Interviewer: The target is an ATP-binding protein from Streptomyces.

Target sequence: MAHGPRAPREARRIARGVLEEAWRVGGETVDAMLLVVSELVTNAVEHARPHLSLRLHREHADRRIWISLTDGGPAAREGAWTASCAADEHGRGMAVIAALSAAHGTSTHPDGRATHWACLRTPA

Starting minibinder: MRRRRRDITVEIPLDALLNFENRGRLYRAVLIYAVWGEDYSEEERREIIRRVLREQGREYERFLRRR

Computed backbone of the complex, before any changes:
Amino acid sequence: MAHGPRAPREARRIARGVLEEAWRVGGETVDAMLLVVSELVTNAVEHARPHLSLRLHREHADRRIWISLTDGGPAAREGAWTASCAADEHGRGMAVIAALSAAHGTSTHPDGRATHWACLRTPA
Amino acid sequence: MRRRRRDITVEIPLDALLNFENRGRLYRAVLIYAVWGEDYSEEERREIIRRVLREQGREYERFLRRR
């Protein structure tokens, strides 16, 4: 089994509690958001340096939720294992994020960190 | 308007979630913040928080024993 990192699973678990329990986001919408969380975190675990921070931001008036993951920037050198998986999975993960979100992108910070974000709409 | 809904940001340091000793405390804090920012009645807030804390109670007790 190539990868089974605990970080995506734990990130999904806490995000579900926030989105579903605290914010009462509907089930189908929550599933899409959790898939975005999983893809963002998986990409960072496989390709980026620590430390990882997940942000969930809710805009009530505009009915939007922003999901972002900040990491320590690209790993300087990837092991053969990670590099092999990264090319295929990175492309698929971004396609999933693009399909599920109203907008998405990546910002780099002067200190080398990177933030990867997606915006999804919530129903009225 | 009597009550205002606020935009809410919840930040989750994932490195801390992978450290089991911090995980329960972080999860609780994150959920309390998320619930507190919503326009719930006090009763609704208590019910949501109670449900979440019940799920986390076993992990929290193990965390306390290790301290």

Designer: All structures and binding effects here are computed, not measured.

Interviewer: What does Leu14Ala do? The binder's leucine rests against target Ala11, Val41, Leu52 and Leu54, and pairs backbones with Leu52.

Designer: It ranks worse than the start, with no reliable placement on the target. Alanine is probably too small to fill that hydrophobic pocket.

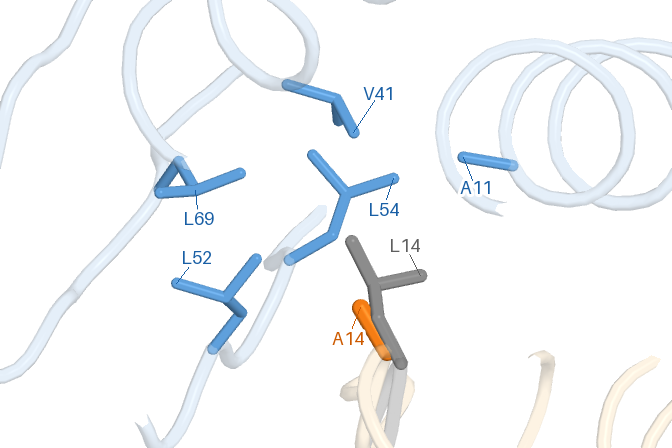
Leu14Ala, with the old side chain gray, the new one orange, and target Ala11, Val41, Leu52 and Leu54 blue. These views use one predicted model apiece and draw its polar contacts as dashes; some don't hold up in repeat predictions, and the text doesn't count them.

Interviewer: And Ile8Val + Arg28Phe + Tyr40Lys? Ile8 touches target Trp23 and hydrogen-bonds to His57 and Arg58, Arg28 has no steady partner, and Tyr40 meets target Ala22 and Arg24.

Designer: The ranking is about level, so the start stays. Valine keeps the Trp23 and Arg58 contacts, while lysine only grazes Ala22 and Arg24. A smaller hydrophobic residue seems adequate at position 8.

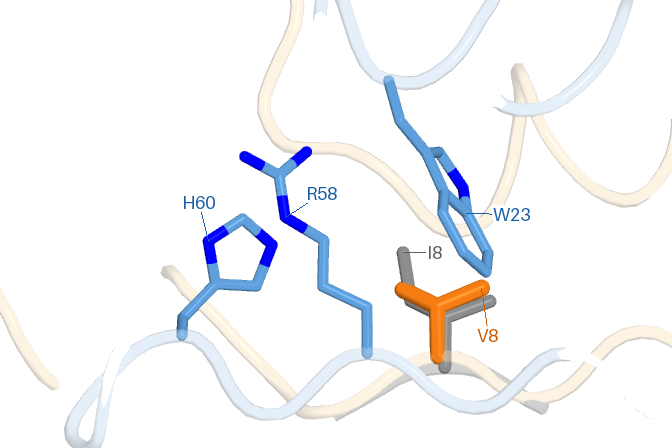
Ile8Val with target Trp23, Arg58 and His60.

Interviewer: What about Val10Glu + Glu11Lys + Leu18Lys? Val10 contacts target Trp23 and Leu56, Glu11 target Ser53 and Arg55, and Leu18 target Arg6 and Ala7.

Designer: This variant is predicted to bind far more weakly. No dependable pose emerges, and this result alone cannot separate the three mutations.

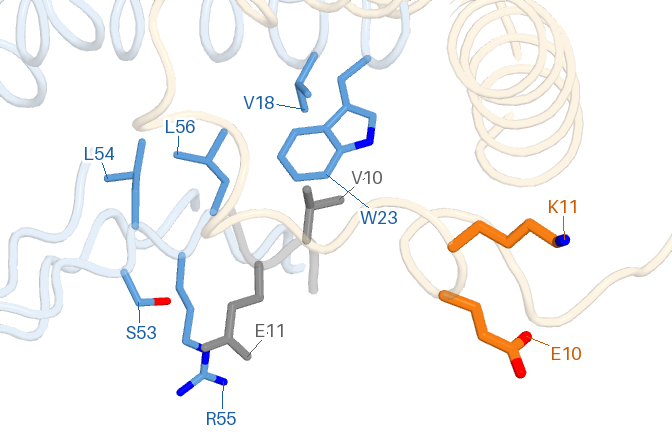
Val10Glu + Glu11Lys overlaid on the earlier pose, with target Trp23, Ser53 and Arg55.

Interviewer: And Val10Glu alone, in the binder's strand beside target Trp23?

Designer: It also ranks far worse, again without a credible pose. Burying a carboxylate against tryptophan is probably costly, and could suffice to explain the previous variant.

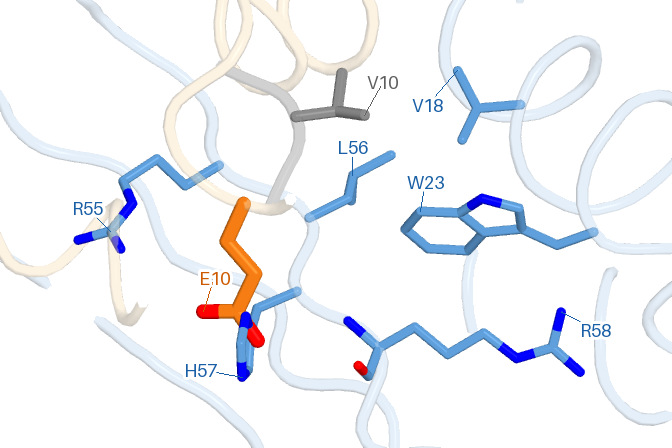
Val10Glu overlaid on the earlier pose, with target Val18, Trp23 and Leu56.

Interviewer: How about Arg6Gln + Ala34Leu + Tyr40Gln? Binder Arg6 brushes target His60, Ala34 sits against target Val18 and Trp23, and Tyr40 hydrogen-bonds to target Ala22.

Designer: It is expected to be a weaker binder, and its placement is uncertain. Leucine may crowd a space suited to alanine, though the other mutations could contribute.

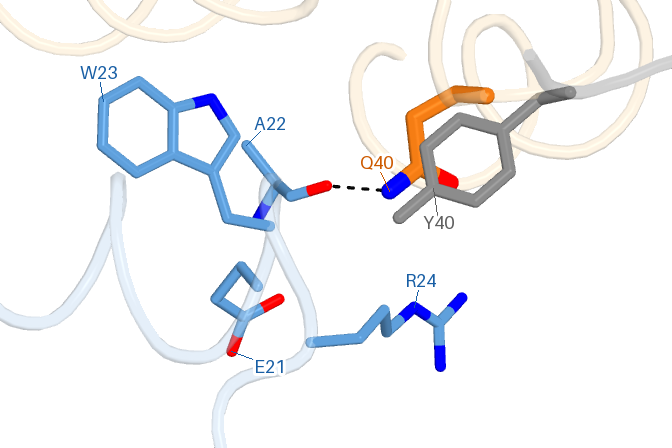
Tyr40Gln with target Ala22, Trp23 and Arg24.

Interviewer: What happens with Arg23Pro? This second-helix arginine forms a salt bridge with target Glu10 and lies near target Arg13.

Designer: Predicted binding is essentially unchanged, and the mutation is not kept. Proline makes no lasting contact. Relief from repulsion by Arg13 may offset the lost bridge.

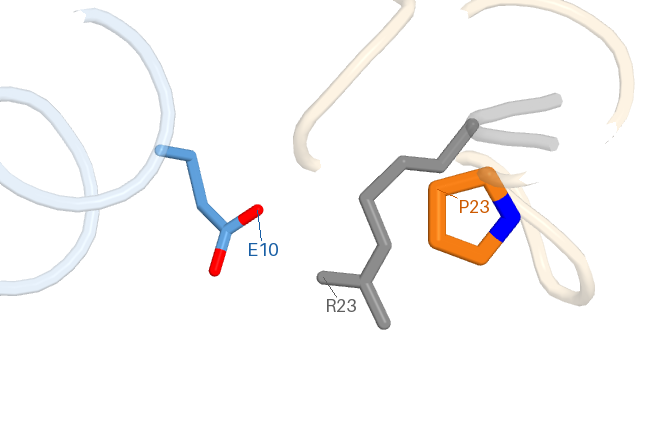
Arg23Pro with target Glu10.

Interviewer: And Arg51His + Gln56Tyr, in the third helix? Arg51 forms a salt bridge with target Glu21, and Gln56 skims target Arg13.

Designer: The pair is predicted to destabilize the complex. Neither new residue holds a contact, and binder Arg23 loses target Glu10. The missing salt bridges are a plausible cause.

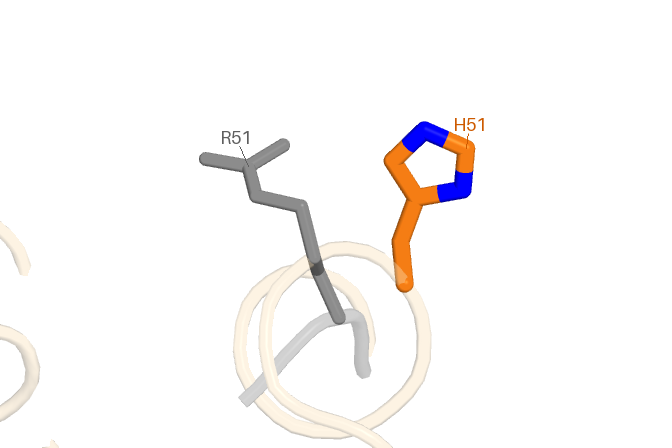
Arg51His, with the old binder overlaid on the new pose.

Interviewer: What of Arg5Lys + Val35Ala + Gln56Asp? The original residues touch target His60, Ala22 and, faintly, Arg13, respectively.

Designer: It ranks about the same, leaving the start as the best design so far. Lysine retains His60, alanine hardly reaches Ala22, and aspartate has no steady partner. The lost contacts appear minor.

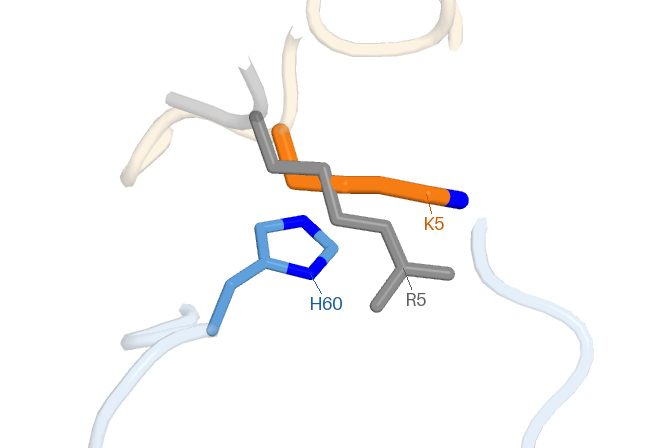
Arg5Lys with target His60.

Interviewer: And Tyr27Gly? The tyrosine leans from the second helix onto target Ile14.

Designer: The ranking hardly moves, so tyrosine stays. Glycine scarcely reaches Ile14, and binder Leu31 and Ala34 lose contacts with target Val18 and Trp23. The ring seems dispensable.

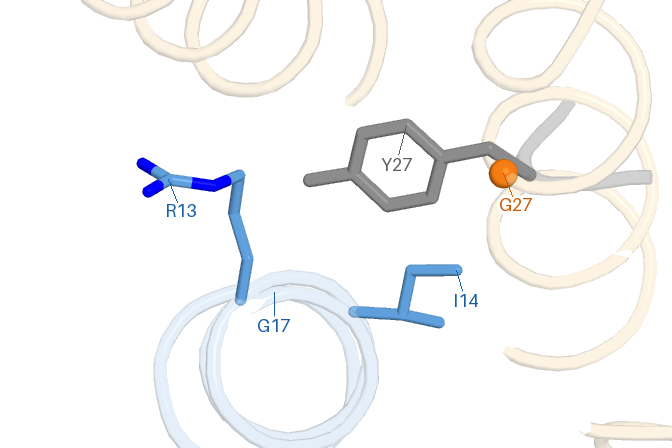
Tyr27Gly with target Arg13, Ile14 and Gly17.

Interviewer: How does Asp15Leu + Val52Thr fare? Asp15, in the first helix, hydrogen-bonds to target His51, while Val52, in the third, has no steady contact.

Designer: It is predicted to bind more tightly and becomes the best design so far. Leucine meets target His3, and threonine brushes target Gly17 and Glu21. Binder Arg6 gains a backbone hydrogen bond to target His60, and binder Gln56 settles against target Arg13. Either mutation could be responsible.

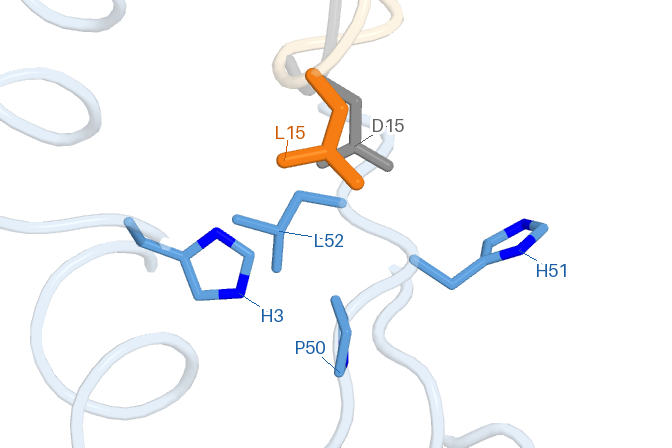
Asp15Leu with target His3, Pro50, His51 and Leu52.

Interviewer: What about Arg5Lys alone? In this design, the binder's loop arginine touches target His60 and sits near target Arg58.

Designer: It ranks better and is carried forward. Lysine keeps His60 without the close approach to Arg58, and binder Gln56 gains a hydrogen bond to target Arg13. Reduced repulsion may explain it. The start lacks that close charge pair, perhaps why the earlier variant containing Arg5Lys shows no gain.

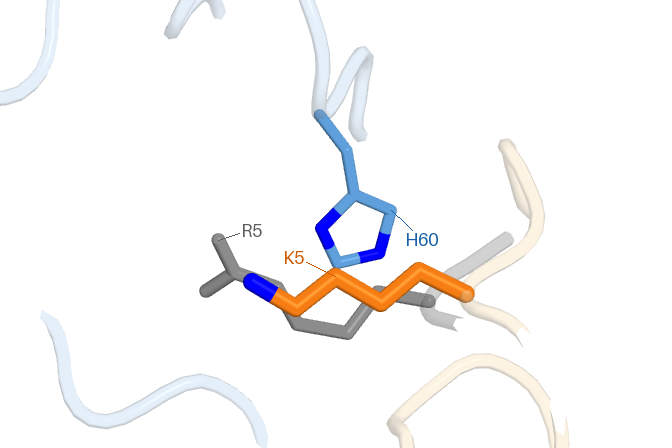
Arg5Lys beside target His60.

Interviewer: And Leu15Glu? The leucine now only grazes target Pro50 and Leu52.

Designer: Expected binding is similar, so leucine remains. Glutamate touches target His51 and hydrogen-bonds to the Leu52 backbone, while binder Leu14 loses target Ala11. Position 15 apparently need not be hydrophobic.

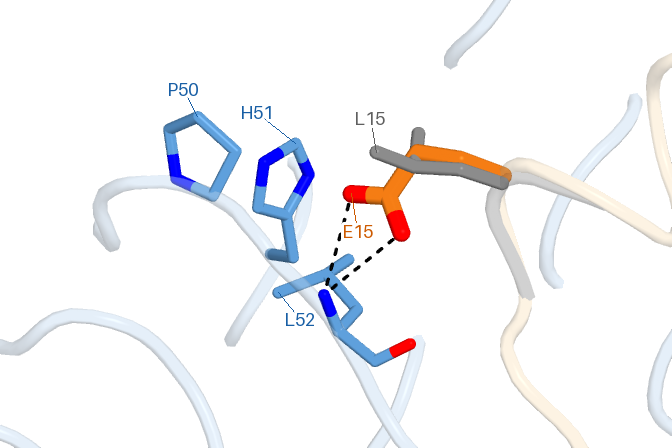
Leu15Glu with target Pro50, His51 and Leu52.

Interviewer: What does Arg6His + Asp7Gln + Leu17Ala do? Binder Arg6 and Asp7 hydrogen-bond to target His60, Asp7 also touches target Arg58 and Glu59, and Leu17 lies against target Glu10 and Ile14.

Designer: A much weaker binder is expected, with no trustworthy pose. Disturbed loop contacts, lost hydrophobic packing, or both could be the cause.

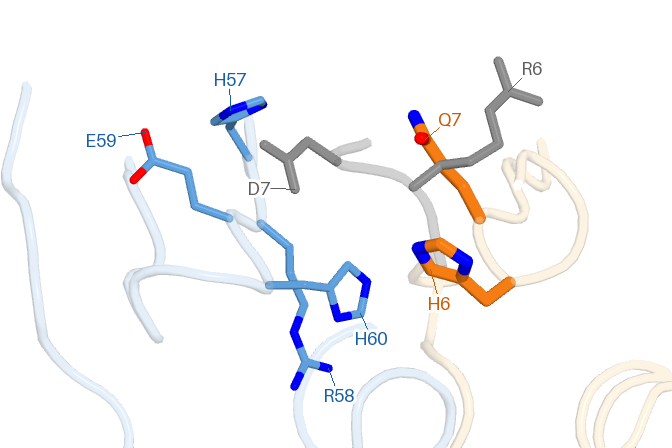
Arg6His + Asp7Gln overlaid on the earlier pose, with target Arg58, Glu59 and His60.

Interviewer: And Arg46Lys + Gln56Asp + Phe63Val? Of these third-helix residues, only Gln56 steadily contacts the target, at Arg13.

Designer: This variant is predicted to stabilize the complex, and all three mutations are kept. Aspartate forms a salt bridge and a backbone hydrogen bond with Arg13, while the other two still lack partners. The bridge is a plausible reason, but no variant isolates it. The earlier Gln56Asp variant forms no such bridge, so context seems to matter.

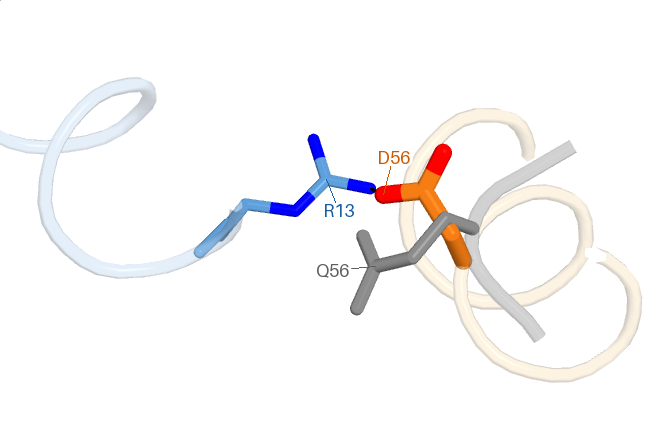
Gln56Asp with target Arg13.

Interviewer: How about Arg28Phe alone? This second-helix arginine has no steady target contact.

Designer: It ranks far worse. Phenylalanine finds no partner either, while binder Arg6, Thr9 and Ile12 lose contacts with target His60, His57 and Leu56, and others appear. The contacts do not readily explain so large a drop, especially as the earlier combination tolerates this mutation.

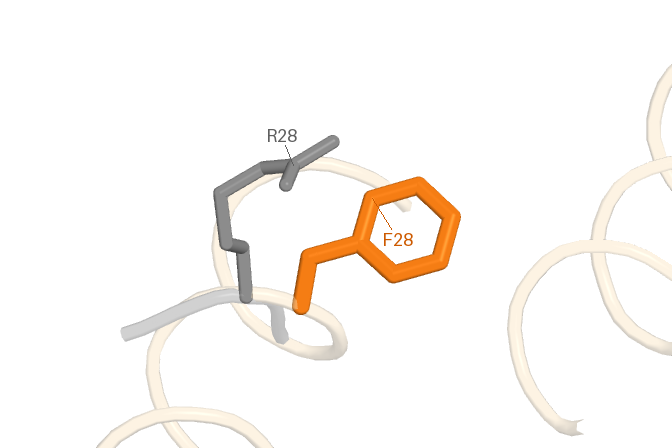
Arg28Phe on the binder.

Interviewer: And Lys5Arg + Ile8Glu + Glu38Leu? Lys5 touches target His60, and Ile8 bonds through its backbone to target His57 and Arg58. Glu38 contacts target Trp23 and His60 and forms a salt bridge with Arg58.

Designer: It is predicted to bind far more weakly and is dropped. Its pose is unresolved. Charge near Trp23, the lost bridge and renewed repulsion from Arg58 could all contribute.

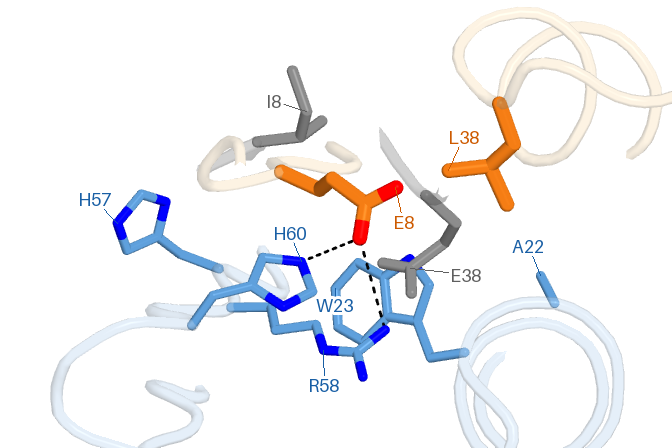
Ile8Glu + Glu38Leu with target Trp23, His57, Arg58 and His60.

Interviewer: Which design is best overall?

Designer: The one carrying Arg5Lys + Asp15Leu + Arg46Lys + Val52Thr + Gln56Asp + Phe63Val. It ranks far better than the start, with a confidently predicted interface.

Its sequence: MRRRKRDITVEIPLLALLNFENRGRLYRAVLIYAVWGEDYSEEERKEIIRRTLREDGREYERVLRRR

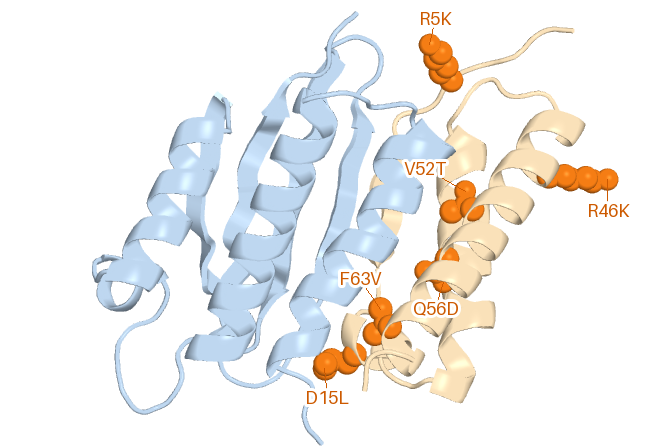
The final complex, with the target pale blue, the binder pale orange and the mutated side chains as orange spheres.

Interviewer: What does this target want from a binder?

Designer: The predictions favor a strand whose Ile8, Val10 and Ile12 pair backbones with target Arg58, Leu56 and Leu54. Single mutations most clearly support a hydrophobic residue at binder position 10, beside target Val18 and Trp23, and a bulky one at 14, in the pocket around target Val41.

Around that core, they favor complementary charges: binder Glu38, Arg51 and Asp56 facing target Arg58, Glu21 and Arg13. That evidence comes from combined mutations, as does the case for keeping binder Arg6, Asp7, Leu17 and a small Ala34. Lysine is preferred to arginine at binder position 5, while 15, 23 and 27 tolerate the substitutions tried.

They argue against glutamate at binder position 10 and possibly 8, against shrinking Leu14, and against assuming that a residue without target contacts, such as binder Arg28, is free to change.